The target is a prophage protein from Lactococcus lactis. Its site is a largely helical surface where alanines, leucines and an isoleucine lie among charged side chains, and the binder is a nanobody.

Target sequence: MNEEKFNRIKRMFLKRLADNFWYDGQWKFSHTLKKNHQLAREQRSRVTQALRRCVTSEIFPTANILKMLPDYFTAEELSDIAEARIVQEERLREEKRQHMKILGTVRSAKRQRLTNLMIEPKTEVTLPNGNAAEFISKTDGGNFIFKEIKNYTTHLLTEQEARWIVEGK

Starting nanobody sequence: QVQLQESGGGLVQPGGSLRLSCAASGSITSNNIVGWYRQAPGKQREPVAISLSPDRLSYAEPVKGRFTISRDNAQNKVYLQMNSLKPEDTAVYYCWLIDDDKRTKSWGQGTQVTVSS

This is the structural model for those sequences.
């Protein structure tokens, strides 16, 4: 599945949820599921929570959630959604794997407790995965945000991790 | 990953019937999504029928009322009953299965259906 098709399926899915569940300026998942599908309260709560995550995080539903929805989708759309979920889960797993490689590399560096790390805005670095990234900002919690220049992946690093990337070789 | 093998295709006259069968090498559970696709010469593969669960079925518009998907999870089989066949139903028919827990999609090798006078 190519990127353009994946994004079309995502837009179709999110639009279909809005068409069927957005009323009076708010999401009506629980009300609509009760009215149209008469789910038991516990099941209705689970589906409502799952759909809320779908719209807030732009993720595809599990097969167990999809089968509980009223008939809002064609056979082609159902098949597309199910396939797109597999693709999305593989992308998320790969992103997690790449993030863990970066953390593993940084943790092998010796930790120093000398001074707080200061990084100039827009400093460009090379991450341990070989990708170029730009320093964005430091959080109030003392972590450092980097964003990959090419694919825009955001990395939240500890001071020790950021120090290794900026100061260490 | 489940292996799938279709059977039951063949040559049939317009108005005739065929029943396609799909044997799975592993268990089919009520949480698996199963279905049938078809591909006519020179066209993209298109969905025909999908079973989200034994009780939640969906059909492509051209086949509604003529085709019925079913499954026998005890025998690990999926069926497509095709009635009132038309020349435009001529295609290679593929069985497919999604295991959402294992994040896999499996395809069969296909069975030819030809509807001709």
């Amino acid at each position: 599945m190519n990127e353009e098709k994946f994004n079309r399926i995502k837009r179709m899915f999110l639009k279909r949820l809005a068409d069927n569940f957005w009323y009076d300026g708010q999401w009506k998942f629980s009300h609509t599921l009760k009215k149209n599908h008469q789910l038991a309260r516990e099941q209705r709560s689970r589906v409502t929570q799952a759909l809320r995550r779908c719209v807030t995080s732009e993720i595809f539903p599990t097969a167990n959630i999809l089968k509980m929805l009223p008939d809002y989708f064609t056979a082609e759309e159902l098949s597309d959604i199910a396939e797109a979920r597999i693709v999305q889960e593989e992308r998320l797993r790969e992103e997690k794997r790449q993030h863990m490689k970066i953390l593993g590399t940084v943790r092998s560096a010796k930790r120093q407790r000398l001074t707080n790390l200061m990084i100039e805005p827009k400093t460009e670095v090379t991450l341990p995965n070989g990708n170029a990234a730009e320093f964005i900002s430091k959080t109030d919690g003392g972590n450092f945000i980097f964003k990959e220049i090419k694919n825009y992946t955001t990395h939240l690093l500890t001071e020790q991790e950021a120090r290794w990337i900026v100061e260490g070789k | 990953q489940v292996q799938l093998q279709e059977s039951g295709g063949g040559l049939v006259q317009p108005g005739g019937s065929l029943r396609l069968s799909c044997a799975a090498s592993g268990s089919i559970t009520s949480n698996n999504i199963v279905g049938w696709y078809r591909q006519a010469p020179g066209k993209q593969r298109e969905p025909v029928a999908i079973s989200l669960s034994p009780d939640r079925l969906s059909y492509a518009e051209p086949v509604k009322g003529r085709f019925t998907i079913s499954r026998d999870n005890a025998q690990n089989k999926v069926y497509l009953q095709m009635n009132s066949l038309k020349p435009e139903d001529t295609a290679v028919y593929y069985c497919w299965l999604i295991d959402d827990d294992k994040r896999t999609k499996s395809w069969g090798q296909g069975t030819q259906v030809t509807v001709s006078s």

All structures and outcomes here come from computational prediction, not from experiment. Numbering is sequential along each chain and follows no antibody scheme.

In the starting model, CDR1 meets target Ala63 and Lys67, while CDR2 and nearby framework residues cover parts of the target from Leu66 to Ser79. CDR3 reaches target Ala63 and lies along the helix from Ser79 to Glu89. Each design is compared with the parent sequence, the best one up to that point.

The first design has asparagine in place of Ile98, a CDR3 residue that rests against target Ala82 and Ile86. The mutation pushes predicted binding sharply downward and is dropped. No reliable complex emerges, plausibly because a polar amide is a poor partner for this nonpolar patch.

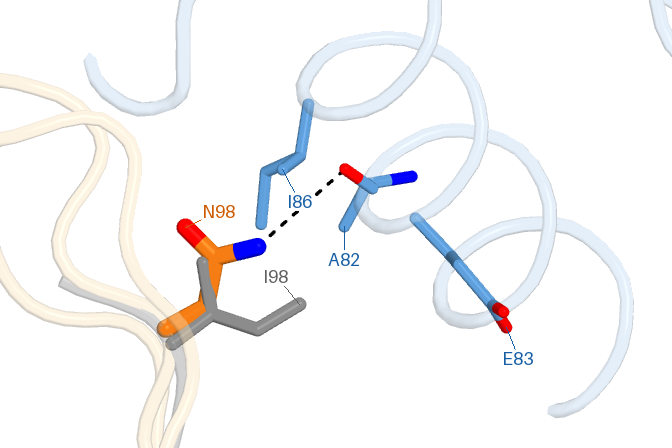
Asparagine (orange) in place of binder Ile98 (gray), with target Ala82, Glu83 and Ile86 (blue). Each close-up shows one of several predicted models, with close polar atoms joined by dashes; the description keeps to bonds found in a majority of the models.

The next design repeats asparagine in place of Ile98 and adds aspartate in place of Ser30, a CDR1 residue that grazes target Lys67. This variant loses much of its predicted affinity. It also lacks a dependable pose, and since Asn98 alone suffices for such a loss, the effect of Asp30 is unknown.

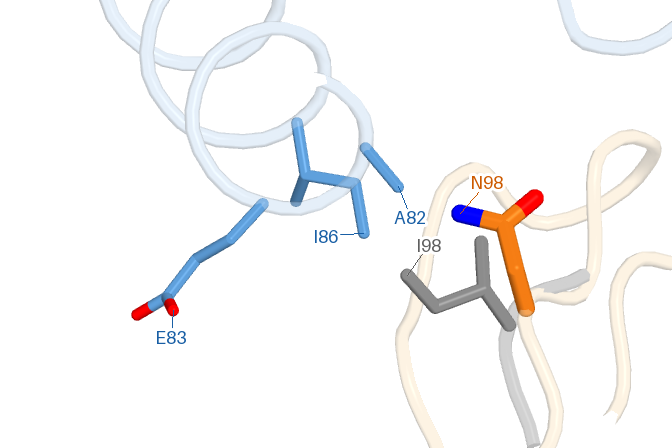
Asparagine in place of binder Ile98, near target Ala82, Glu83 and Ile86.

Phenylalanine in place of Asp100 removes a CDR3 side chain that forms a salt bridge with target Arg85 and a hydrogen bond to the backbone of target Ala63. Taken alone, this variant is predicted to bind about as tightly as the parent sequence, which stays. The ring lies against target Ala63, Ala82, Arg85 and Ile86. Binder Arg103 gains a salt bridge to target Glu90, while binder Ile33 leaves Ala63. The gains probably offset the lost polar bonds.

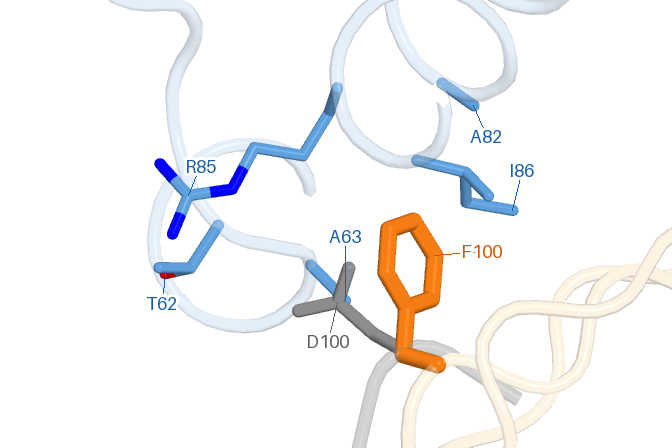
Phenylalanine in place of binder Asp100, with target Ala63, Ala82, Arg85 and Ile86.

Valine in place of Ile98 and threonine in place of Asp100 together alter the CDR3 contacts with target Ala82, Ile86, Ala63 and Arg85. The pair drives modelled binding far downward. The binder finds no convincing placement. Because position 100 tolerates phenylalanine, the shortening at 98 is the likelier cause, though neither mutation is isolated.

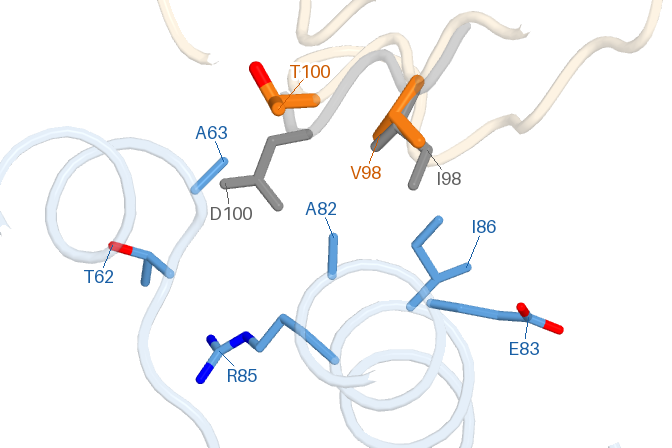
Valine in place of binder Ile98 and threonine in place of Asp100, with target Ala63, Ala82, Arg85 and Ile86.

Another design has methionine in place of Ile33, which touches target Ala63 from CDR1, and histidine in place of Trp96, which touches target Ser79 from CDR3. It roughly keeps its predicted affinity and is not adopted. Met33 extends to target Leu78 and Ala82 as well as Ala63, whereas His96 makes no lasting contact, so a gain at one position may mask a loss at the other.

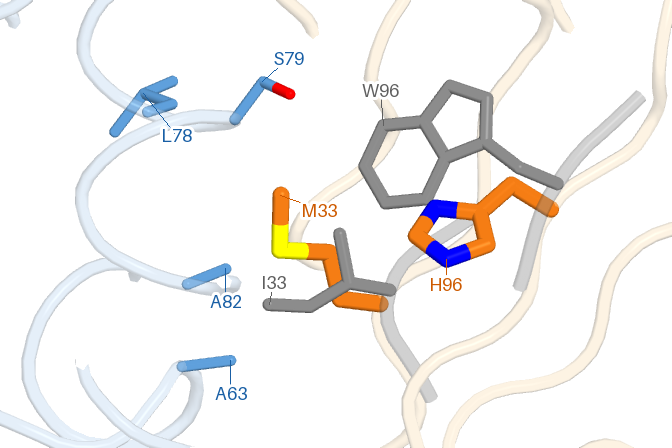
Methionine in place of binder Ile33 and histidine in place of Trp96, with target Ala63, Leu78, Ser79 and Ala82.

Histidine in place of Ile98 puts a polar ring where isoleucine meets target Ala82 and Ile86. On its own, the mutation is expected to leave binding far weaker than in the parent sequence. The complex cannot be modelled with confidence, again suggesting that this patch suits an aliphatic side chain.

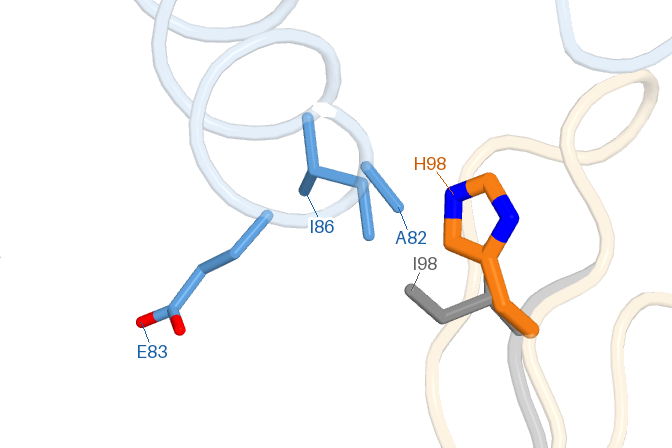
Histidine in place of binder Ile98, with target Ala82, Glu83 and Ile86.

Serine in place of Lys105 changes a CDR3 residue that leans on target Glu83 and forms a salt bridge with it. The mutation pushes predicted binding upward, and this design becomes the parent sequence. Ser105 hydrogen-bonds to Glu83, and binder Trp96 now does so too, while also settling against target Ala82. The shorter side chain seems to let the tryptophan engage the helix more fully.

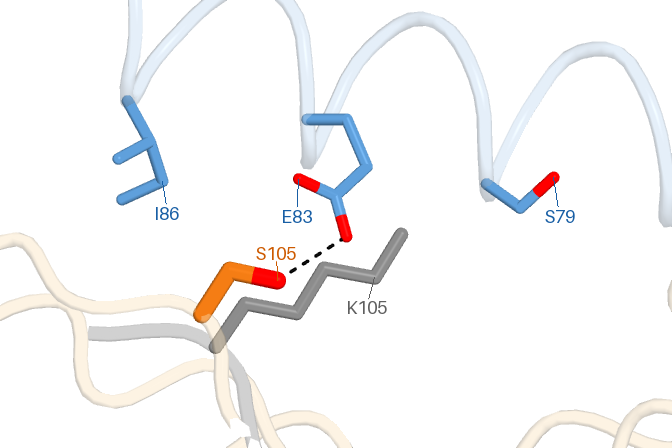
Serine in place of binder Lys105, with target Ser79, Glu83 and Ile86.

Phenylalanine in place of Ile33 comes with serine in place of Arg56. The isoleucine touches target Ala63, and the CDR2 arginine bonds to the target backbone at Lys67 and Leu69 and pairs with target Asp71. The variant gains predicted affinity, and both mutations are carried forward. Phe33 spans target Ala63, Leu66, Lys67 and Ala82, and Ser56 keeps the backbone bond to Lys67. The backbone of binder Ser30 also bonds to Lys67, and binder Arg103 pairs with target Glu90. Broader packing by the ring is a plausible reason, but the mutations are not separated.

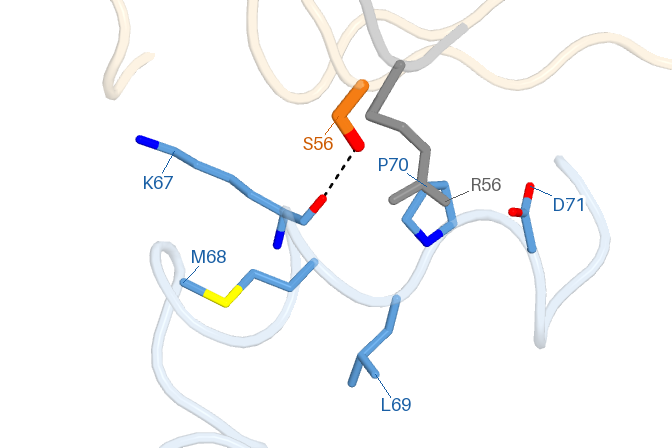
Serine in place of binder Arg56, with target Lys67, Leu69, Pro70 and Asp71.

Tryptophan in place of Thr104 enlarges a CDR3 residue that only brushes target Ile86. Taken alone, this variant is predicted to bind far less tightly than the parent sequence. Trp104 is just as peripheral, but contacts shift elsewhere: binder Ser30, Leu52 and Trp96 lose some, while Ile98 and Asp100 gain others. The local contacts do not explain the loss, which may reflect a distorted loop.

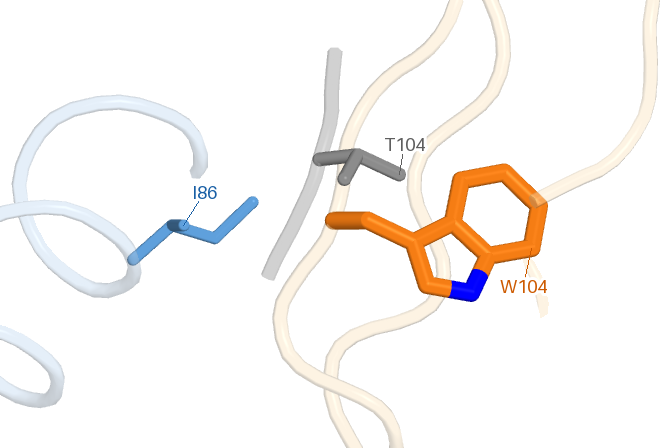
Tryptophan in place of binder Thr104, with target Ile86.

Alanine in place of Ser56 removes the hydroxyl bonded to the backbone of target Lys67, and asparagine in place of Asp100 removes the charge paired with target Arg85. Together they move computed binding upward, and both enter the parent sequence. Ala56 sits against target Lys67 and Pro70, while Asn100 touches target Ala63 and hydrogen-bonds to Arg85. The methyl group may suit the proline, and a neutral amide may cost less to bury than a carboxylate, but either mutation could be responsible.

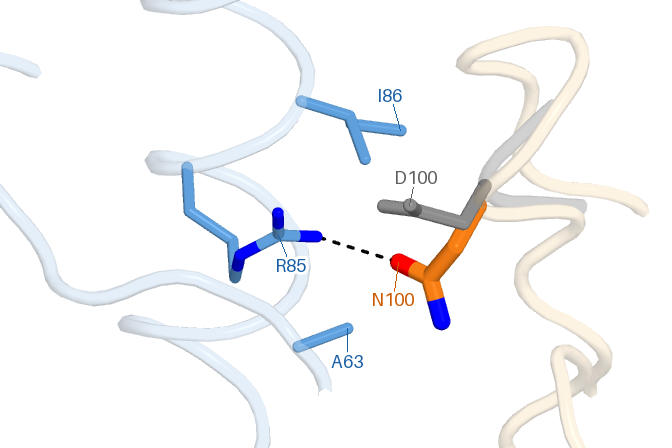
Asparagine in place of binder Asp100, with target Ala63, Arg85 and Ile86.

The following design has arginine in place of Asn31, a CDR1 residue at the edge of target Asn64 and Lys67, and threonine in place of Trp96, which covers target Ser79, Ala82 and Glu83. Its predicted affinity falls steeply. No trustworthy pose results. Loss of the indole's packing and its hydrogen bond to Glu83 is a likely cause, although an arginine near Lys67 could also be repelled.

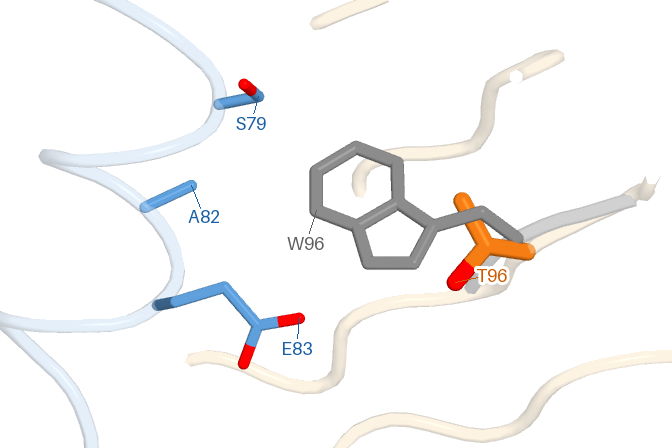
Threonine in place of binder Trp96, laid onto the earlier design's pose, with target Ser79, Ala82 and Glu83.

Arginine in place of Ala56 is combined with proline in place of Arg103. The alanine touches target Lys67 and Pro70, and the CDR3 arginine lies along target Ile86, Glu89, Glu90 and Arg93, pairing with Glu90. This design is expected to bind less tightly than the parent sequence. Arg56 makes only glancing contact, and Pro103 retains just Ile86 and Glu89. The lost salt bridge and reduced packing may both contribute.

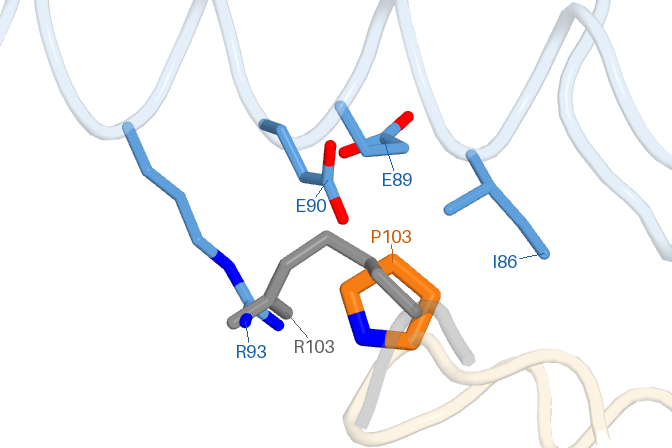
Proline in place of binder Arg103, with target Ile86, Glu89, Glu90 and Arg93.

Proline in place of Ser30, whose backbone bonds to target Lys67, accompanies glutamate in place of Tyr59, a CDR2 residue that skims target Ala75. Predicted binding basically does not move, and the parent sequence stays. Pro30 keeps the backbone bond and Glu59 remains marginal, so neither original side chain appears essential.

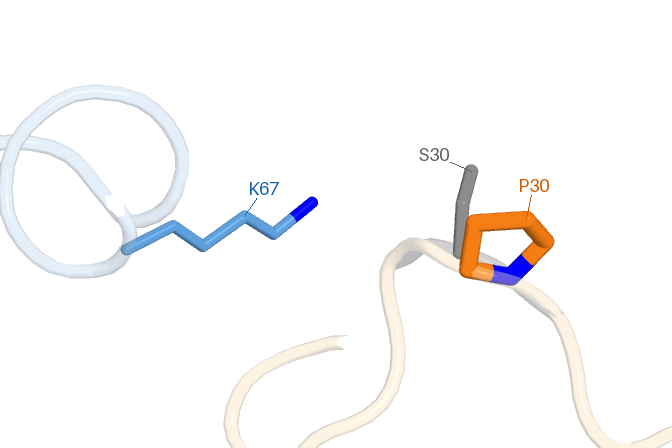
Proline in place of binder Ser30, with target Lys67.

Proline in place of Phe33 removes the aromatic ring lying across target Ala63, Leu66, Lys67 and Ala82. The variant loses a great deal of predicted affinity. Pro33 scarcely reaches Ala63, and binder Ser30, Ile50 and Asn100 lose contacts as well. Proline probably leaves the patch uncovered and may also bend CDR1.

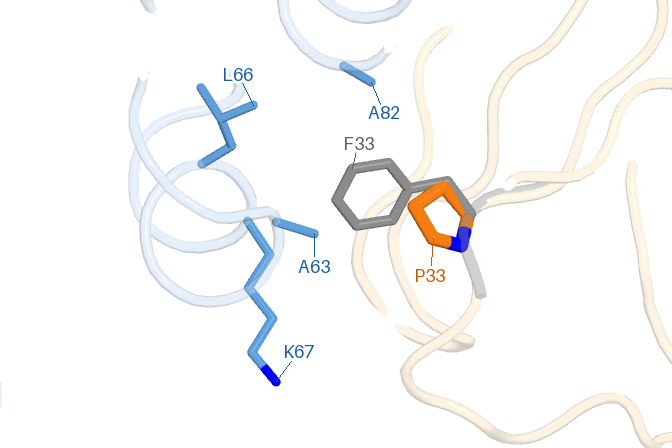
Proline in place of binder Phe33, with target Ala63, Leu66, Lys67 and Ala82.

Phenylalanine in place of Ser58 changes a CDR2 residue that nestles against target Ala75 and hydrogen-bonds to its backbone. With this mutation alone, modelled binding is far weaker than in the parent sequence. The ring meets target Pro70 and Leu78 instead, and binder Ile50 loses touch with Leu78. The new packing apparently cannot replace the serine's close fit and hydrogen bond.

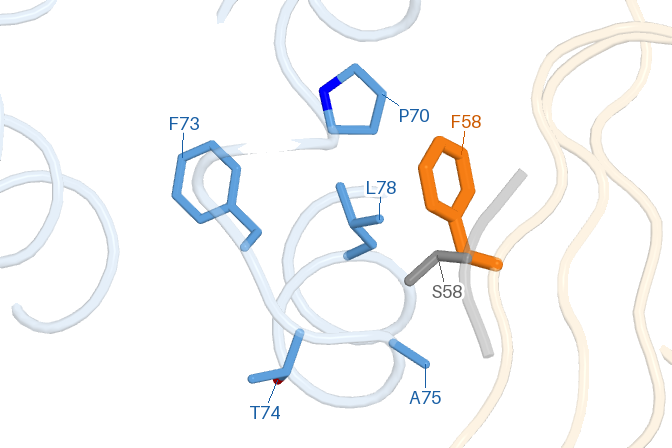
Phenylalanine in place of binder Ser58, with target Pro70, Phe73, Ala75 and Leu78.

Leucine in place of Phe33 and isoleucine in place of Leu52 alter residues that share target Leu66 and Lys67, with the CDR2 leucine also reaching target Leu78. The pair sends predicted binding sharply downward. No well-defined complex forms. Both replacements are hydrophobic, so shape probably matters at one or both positions.

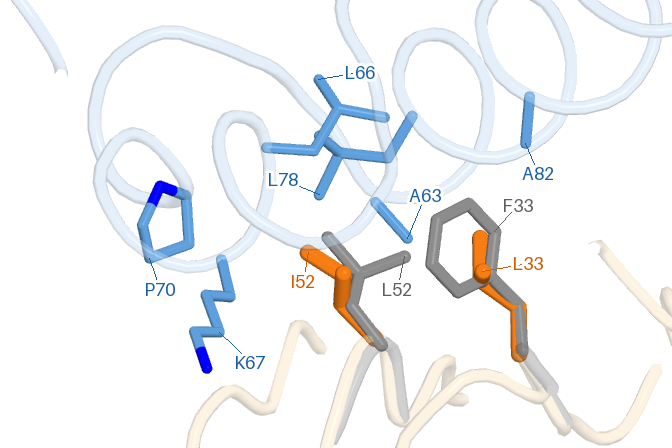
Leucine in place of binder Phe33 and isoleucine in place of Leu52, with target Ala63, Leu66, Lys67 and Leu78.

Valine in place of Ile98, which now contacts target Ala82, Glu83 and Ile86, is paired with aspartate in place of Ser105, which hydrogen-bonds to Glu83. The variant loses predicted affinity. Val98 reaches only Ile86, Asp105 sets a negative charge beside Glu83, and binder Trp96 loses its bond to that glutamate. Thinner packing and charge repulsion are both plausible causes.

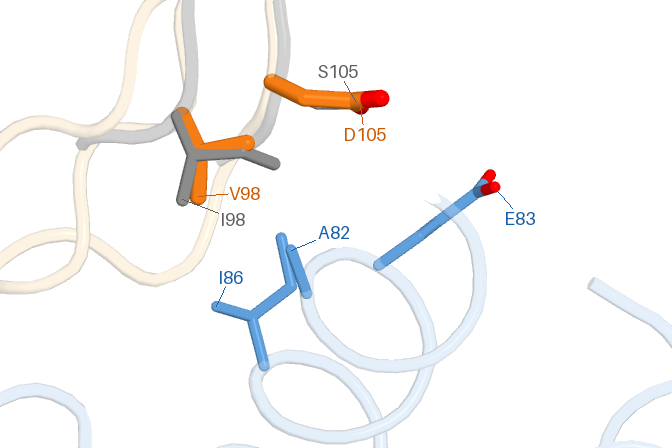
Valine in place of binder Ile98 and aspartate in place of Ser105, with target Ala82, Glu83 and Ile86.

Arginine in place of Ser30, whose backbone bonds to target Lys67, comes with proline in place of Leu52, which rests on target Leu66, Lys67 and Leu78. This design is predicted to bind less tightly than the parent sequence. The backbone bond disappears, Pro52 misses Leu66, and binder Phe33 slips off target Ala63. Proline may disturb CDR2, or arginine may be unwelcome beside the lysine.

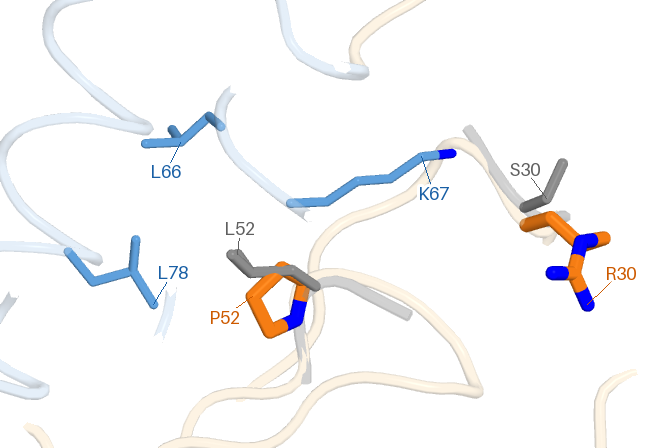
Arginine in place of binder Ser30 and proline in place of Leu52, with target Leu66, Lys67 and Leu78.

The best design overall has phenylalanine in place of Ile33, alanine in place of Arg56, asparagine in place of Asp100 and serine in place of Lys105. It is predicted to bind far better than the starting nanobody, and its interface is modelled with confidence.

Final nanobody sequence: QVQLQESGGGLVQPGGSLRLSCAASGSITSNNFVGWYRQAPGKQREPVAISLSPDALSYAEPVKGRFTISRDNAQNKVYLQMNSLKPEDTAVYYCWLIDNDKRTSSWGQGTQVTVSS

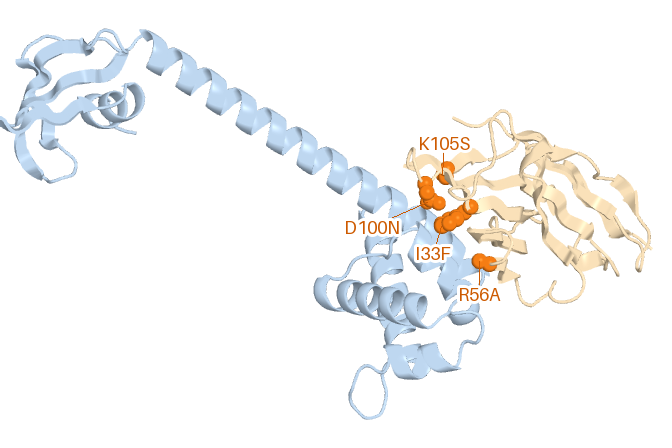
The whole final complex, with the target in pale blue, the binder in pale orange and the side chains that differ from the start as orange spheres.

Against this target, the predictions favor a closely fitted hydrophobic core. It comprises an aromatic ring at binder position 33 over target Ala63, Leu66, Lys67 and Ala82, leucine at 52 against target Leu66 and Leu78, and isoleucine at 98 against target Ala82 and Ile86. Tryptophan at 96 covers target Ser79, Ala82 and Glu83, with binder Tyr37, Pro47 and Ile50 completing the surface around Ser79.

Around that core, they favor small, neutral side chains: serine at 58 for the backbone of target Ala75, serine at 105 for target Glu83 and, as a pair, alanine at 56 and asparagine at 100. Arginine at 103 supplies a salt bridge to target Glu90. The predictions argue against polar residues at 98, proline at 33 and bulky rings at 58 or 104. Less certainly, because these come from paired mutations, they also disfavor valine at 98, threonine at 96, proline at 52 or 103, and a negative charge at 105.